User: A phenylalanine sits among arginines and glutamates on a helical patch of cyanophycinase, and a 65-residue minibinder is modelled against that patch.

The target sequence is MNPSFRFLPLLLLSLLLAAPATAQDDRPTDSQVLFIISEVRPGTKNVGLIWGGDVADRDARMKSLARIAANLGMTLYLAEINTLTDLAEQYRRLTRQHGVEVLWVVDPGKTLDTPQGQRFLIESATKSRVPLVAPAATWVRAGAPLTVQKRDGSIQLAVNEAAAQATSLTIPEKYSATAEVLASN

The starting binder is MDKLFVLENPDGETLIVRQDDDGRMRILKELDANGFPVDVDVDDDDVADYINERGFEVEFVFDEQ

A model of the two together, with the target as the first chain:
């Protein structure tokens, strides 16, 4: 007598089948990224952080980053990029004035997450032989050597092997066994 | 659309130049070999000569929106 109630379980099942995968915000923490930097380039003392100027909510994150870096024996040099002129200038300051040994694009914002911003950072870091830690796998496909990501709750590196070699990066065995290997587009 | 040029000379100095759609150039910034800003006072009409005299060559070009 209740054919309408028979559709209720089907509707719920359809919603479950259409649901996106869980763990949508399962991203590495800043501590995990800084630790990875210390392991992929042991002895690193100076790290350049690159941050799009349109990114908000920086103060608490920077305080935490500085604490983590101090425990790892690293000094952080922050570059906030508001324009493409800033990018070129800040890149020169990081690499020539501060002698950064690794660059990390913490958050590119809209300013840097463009083909030209990517190309400048990837090409310049490769020329300088400075490893670039990318914000996402799309940058690795564009020629950046690596990014740190989470897969099923575990840390995973996405690696462009040619780019890693060009910047003299050696991926430790504990990360290379599970790494996602990407080629440049 | 404007273009942004990043130039370097043999001494490792950097020049950042904006060029508009009419080809008019303006120096935005000069950096010494260690990346420190240098005061530069070059009229827009003299930028091309300044580039040549200092031996600056194009390293990178952005297309600005």

How do they meet?

Model: That phenylalanine is the target's Phe120. It belongs to a helical stretch running from Gln116 to Lys127, and a second stretch, from Leu84 to Gln97, completes the site. The binder faces them with four strands and a loop. All structures and outcomes here come from computation, with no experiment behind any statement about binding. Each mutant is compared with the parent sequence, meaning the best binder so far.

User: The binder's Pro37, in the loop, grazes the target's Glu89, while its Phe60, on the fourth strand, rests on the target's Arg119, Phe120 and Glu123. What happens with Pro37 to Ala plus Phe60 to Tyr?

Model: The modelled interaction gets weaker, and no reliable arrangement of the complex emerges. Alanine may loosen the loop, or tyrosine's hydroxyl may fit poorly, but the two effects can't be separated.

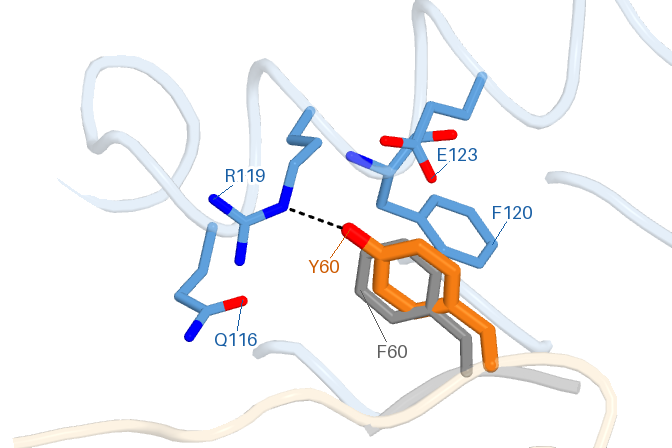
Phe60 to Tyr near the target's Gln116, Arg119, Phe120 and Glu123, with the old side chain gray, the new one orange and target residues blue. These views use one predicted model apiece and draw its polar contacts as dashes; the text follows the consensus of the predictions, so the two can differ.

User: Suppose Phe60 to Tyr comes with Ile16 to Ser. Ile16, on the second strand, lies against the target's Thr85.

Model: The modelled interaction gets much weaker, with no dependable placement of the binder. Serine removes most of a nonpolar side chain, which could cost packing, though the tyrosine may share the blame.

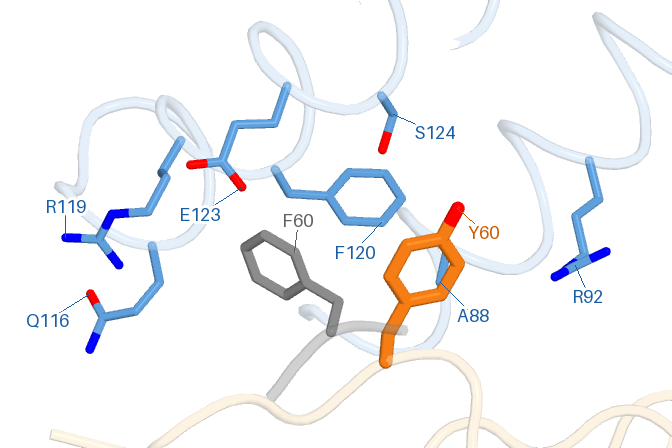
Phe60 to Tyr, with target residues including Arg119, Phe120 and Glu123.

User: What about Pro37 to Glu and Phe60 to His, at those same spots by the target's Glu89 and Phe120?

Model: This pair weakens the modelled interaction and leaves the pose uncertain. The new glutamate might repel Glu89, and histidine offers a smaller, more polar ring. Either could be responsible.

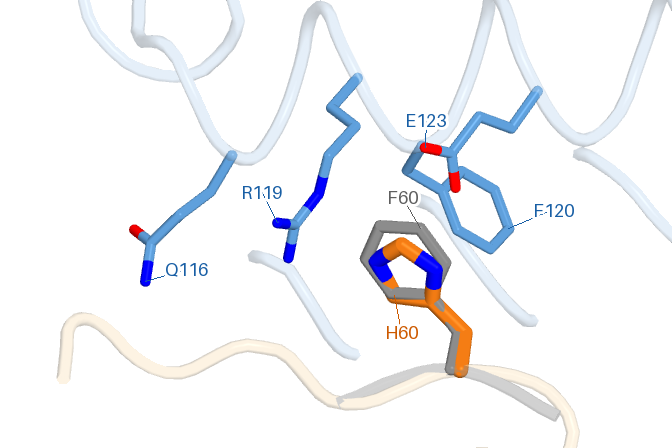
Phe60 to His beside the target's Arg119, Phe120 and Glu123.

User: And Ile16 to Tyr alone, where the isoleucine meets the target's Thr85?

Model: The modelled interaction becomes far weaker, and the binder finds no convincing position. A long aromatic side chain probably crowds the helix. Together with the serine mutant, this suggests that the space suits a medium-sized aliphatic residue.

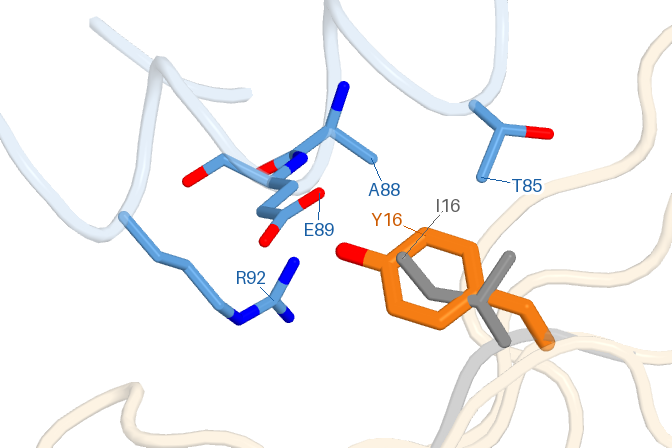
Ile16 to Tyr facing the target's Thr85, Ala88, Glu89 and Arg92.

User: Leu31, on the binder's third strand, packs against the target's Glu89 and Arg92. How does Leu31 to Glu fare?

Model: It gives a weaker modelled interaction, without a trustworthy pose. Leucine can lie along the hydrocarbon portions of both charged side chains. Glutamate likely gives up that packing and brings a negative charge close to Glu89.

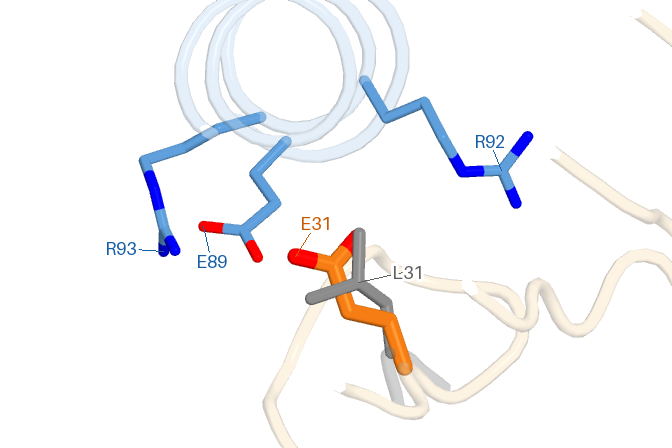
Leu31 to Glu near the target's Glu89, Arg92 and Arg93.

User: In the binder's loop, Phe36 leans on the target's Gln97. What does Phe36 to Arg do?

Model: The modelled interaction gets stronger, so this mutant becomes the parent sequence. Arg36 still packs against Gln97, and the binder's Ile16 now also reaches the target's Ala88. Arginine may suit this polar spot by keeping the contact while tolerating water better than a phenyl ring.

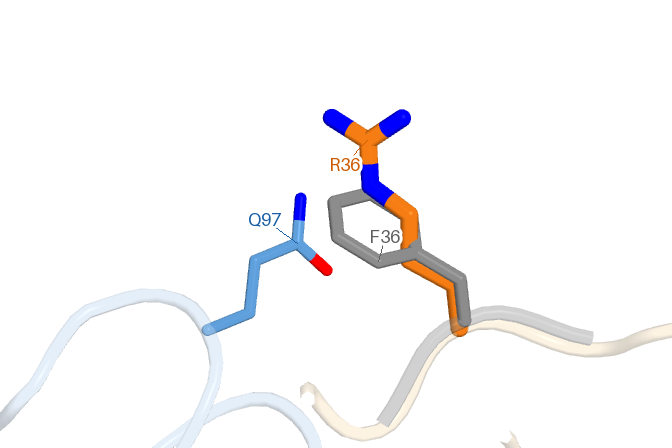
Phe36 to Arg next to the target's Gln97.

User: With Arg36 now against the target's Gln97, consider Arg36 to Asp along with Leu7 to Phe. Leu7 has no lasting contact with the target.

Model: Here the modelled interaction weakens. Asp36 hydrogen-bonds to Gln97 in place of packing on it, Phe7 makes no steady contact, and Ile16 loses the target's Ala88. A short side chain may serve position 36 less well, but Phe7 could also disturb the binder's sheet.

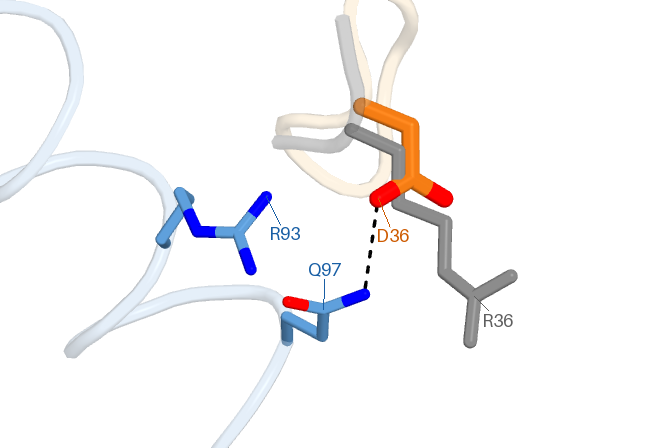
Arg36 to Asp with the target's Arg93 and Gln97.

User: The binder's Asn34 shares a backbone-to-backbone hydrogen bond with the target's Gln97, and Phe60 currently touches the target's Arg119 and Phe120. What of Asn34 to Leu with Phe60 to Leu?

Model: The result is a weaker modelled interaction. Leu34 retains a backbone hydrogen bond to Gln97. Leu60 touches Phe120 and Glu123 but leaves Arg119, which the binder's Phe62 picks up. Losing the flat ring may matter, although neither replacement is seen alone.

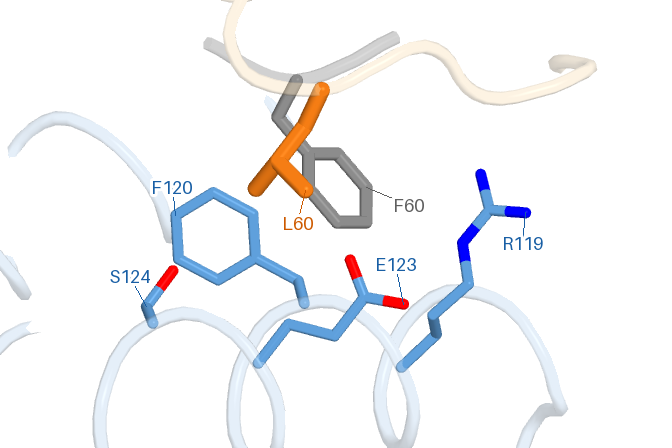
Phe60 to Leu among the target's Arg119, Phe120, Glu123 and Ser124.

User: What if Phe60 to Leu is paired with Glu59 to Gly? Glu59 forms a salt bridge with the target's Arg92.

Model: The modelled interaction is much weaker, and the prediction settles on no clear complex. Glycine removes the charge and tends to destabilize strands, which plausibly compounds the loss of the neighbouring ring.

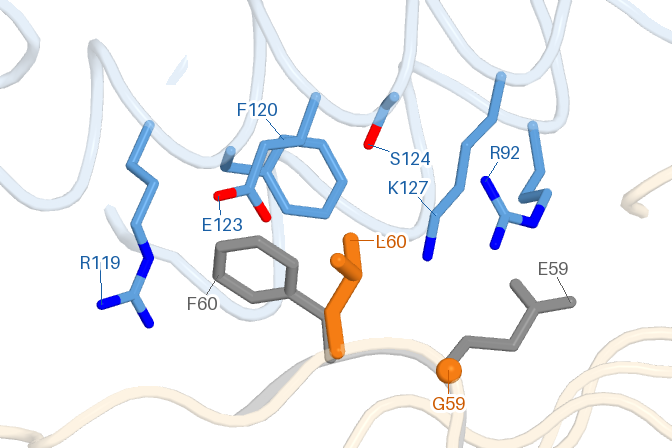
Glu59 to Gly and Phe60 to Leu, with target residues including Arg92, Arg119, Phe120 and Lys127.

User: Gly35, in the binder's loop, just brushes the target's Arg92, Arg93 and Arg96. How about Gly35 to Asp?

Model: That weakens the modelled interaction sharply, leaving no credible pose. Although the charges look complementary, there may be no room for a side chain, or the loop may need a backbone shape that glycine adopts most easily.

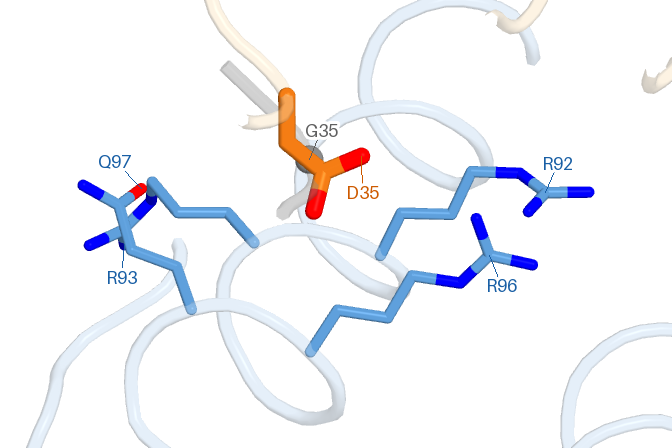
Gly35 to Asp near the target's Arg92, Arg93, Arg96 and Gln97.

User: On the binder's first strand, Glu8 makes a salt bridge with the target's Arg96. What follows from Glu8 to Phe?

Model: The modelled interaction gets weaker. Phe8 packs against the target's Arg92 and Arg96, and the binder's Thr14 adds packing on Arg92, but Ile16 slips off the target's Ala88. Aromatic rings can lie against arginines, yet here that apparently doesn't repay the lost charge pair.

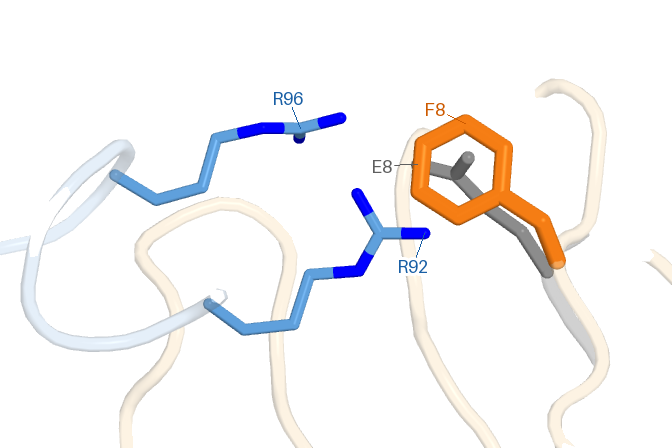
Glu8 to Phe beside the target's Arg92 and Arg96.

User: Back at Phe60, against the target's Arg119 and Phe120, what does Phe60 to Trp give?

Model: A much stronger modelled interaction, and tryptophan joins Arg36 in the parent sequence. Trp60 spans the target's Arg119, Phe120 and Glu123. Its broad double ring probably covers this patch more fully than phenylalanine. The tyrosine, histidine and leucine mutants are consistent with that, though each carries another replacement.

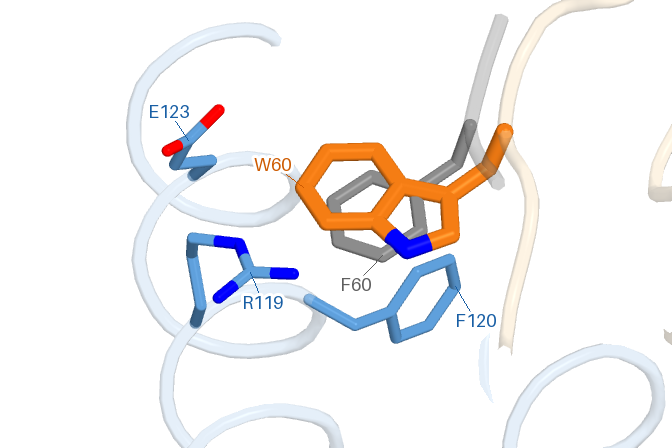
Phe60 to Trp against the target's Arg119, Phe120 and Glu123.

User: Next door, Glu59 pairs with the target's Arg92. What about Glu59 to Asp?

Model: The modelled interaction stays about the same, so the parent sequence keeps Glu59. Asp59 preserves the salt bridge, and the binder's Thr14 gains packing on Arg92. Either length of acid seems able to reach the flexible arginine.

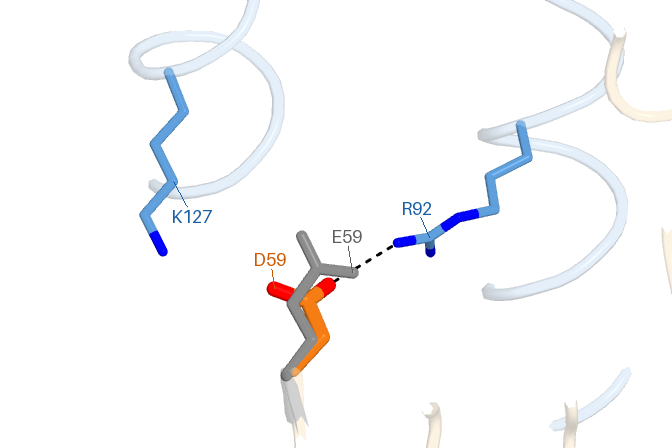
Glu59 to Asp with the target's Arg92 and Lys127.

User: The binder's Phe62 nestles against the target's Leu84, Gln116 and Phe120. How does Phe62 to Tyr turn out?

Model: The modelled interaction becomes far weaker, with no reliable pose. The only addition is a hydroxyl, which suggests a snug, largely nonpolar pocket where that group either clashes or is buried without a partner.

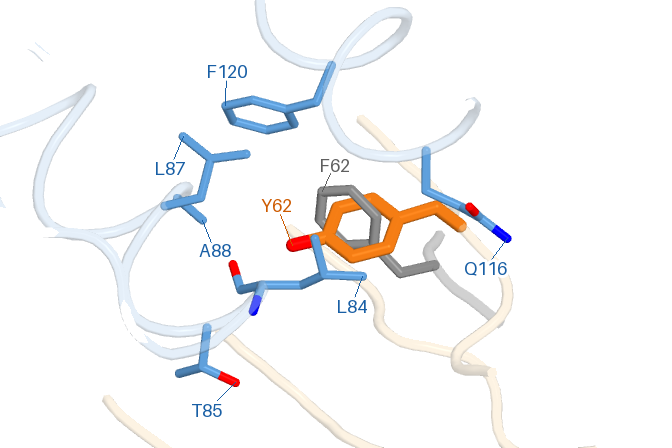
Phe62 to Tyr amid target residues including Leu84, Leu87, Gln116 and Phe120.

User: In the current parent sequence, Glu8 forms salt bridges with the target's Arg92 and Arg96. What happens with Glu8 to Arg?

Model: A large weakening of the modelled interaction follows. Arg8 sits close to both arginines, and the binder's Gly12 loses its backbone hydrogen bond to Arg96. Repulsion is the likely cause. With the phenylalanine mutant, this points to a preference for negative charge here.

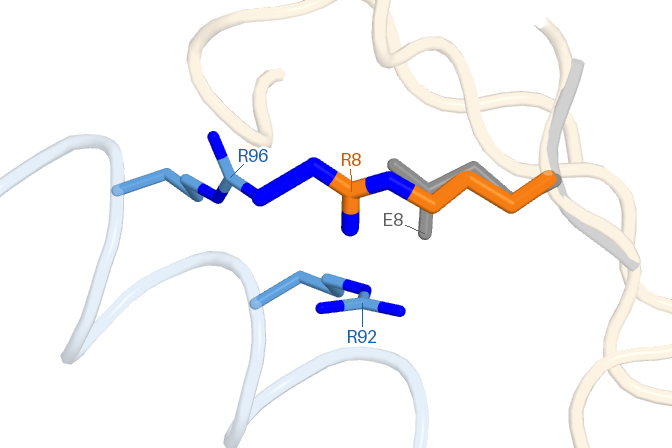
Glu8 to Arg facing the target's Arg92 and Arg96.

User: Glu64, near the binder's end, only skims the target's Leu84. And Glu64 to Trp?

Model: The modelled interaction weakens. Trp64 merely grazes the target's Thr85, so the large ring finds little to cover. These faint contacts don't explain the decline.

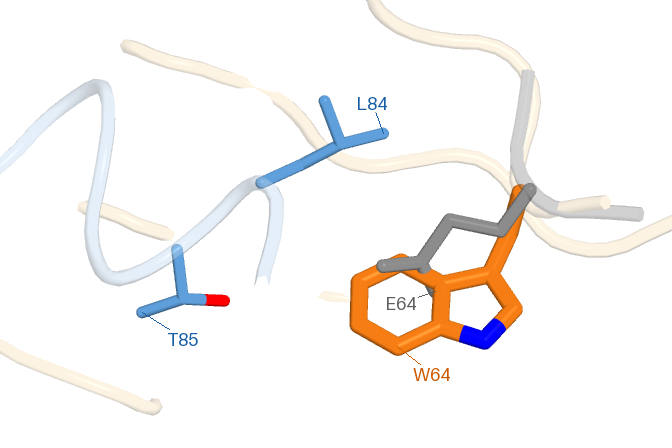
Glu64 to Trp near the target's Leu84 and Thr85.

User: Consider Gln19 to Lys together with Glu59 to Asp. Gln19 has no steady contact with the target, while Glu59 pairs with the target's Arg92.

Model: The modelled interaction gets stronger, and both replacements enter the parent sequence. Asp59 keeps the salt bridge, Thr14 gains packing on Arg92, and Lys19 has no steady contact either. Since Asp59 alone makes little difference, the gain seems to need Lys19, by itself or in combination, but the contacts don't show why.

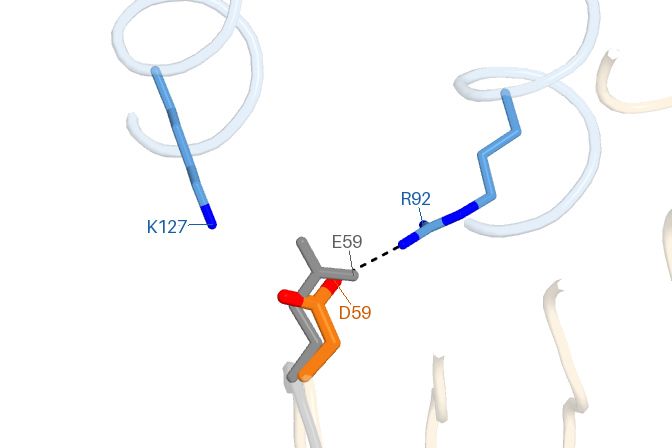
Glu59 to Asp beside the target's Arg92 and Lys127.

User: Val6, on the binder's first strand, sits against the target's Ala88. What does Val6 to Glu do?

Model: It makes the modelled interaction much weaker, and the binder has no well-defined placement. Valine suits both a strand and alanine's small methyl group. Glutamate probably forces a charge into a close nonpolar contact.

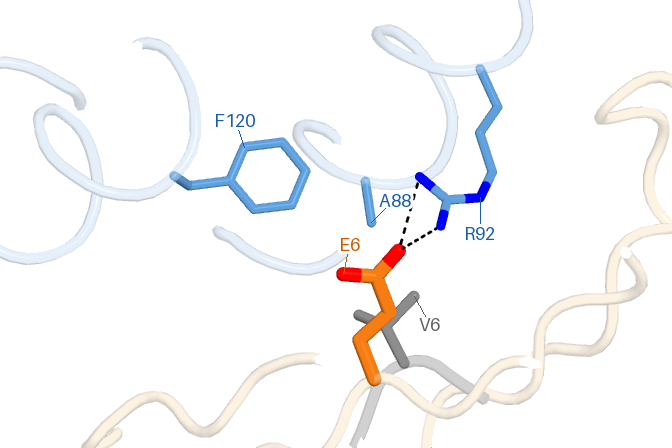
Val6 to Glu near the target's Ala88, Arg92 and Phe120.

User: Which design comes out best overall?

Model: The one carrying Gln19 to Lys, Phe36 to Arg, Glu59 to Asp and Phe60 to Trp. Its modelled interaction is far stronger than the starting binder's, and its interface is predicted with confidence.

Its sequence is MDKLFVLENPDGETLIVRKDDDGRMRILKELDANGRPVDVDVDDDDVADYINERGFEVDWVFDEQ

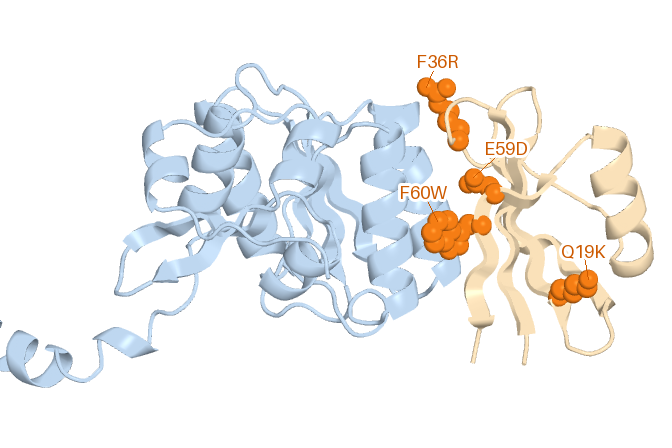
The whole final complex, with the target pale blue, the binder pale orange and side chains that differ from the start as orange spheres.

User: So what does this target want from a binder?

Model: The predictions favor aromatic rings around the target's Phe120: a broad tryptophan at binder position 60 and a plain phenylalanine at 62. They favor aliphatic side chains along the other helical stretch, with the binder's Val6 on the target's Ala88, Ile16 on Thr85, Ala88 and Glu89, and Leu31 on Glu89 and Arg92.

The target's Arg92 and Arg96 are best met by acids, with glutamate at binder position 8 and either acid at 59. In the binder's loop, the predictions favor glycine at 35 and arginine at 36, against the target's Gln97. The binder's Lys29 also pairs with the target's Glu89, though no mutant probes it.

The predictions disfavor acids at binder positions 6, 31 and 35, positive charge or a phenyl ring at 8, tyrosine at 16 or 62, and tryptophan at 64, where it finds almost nothing to pack against.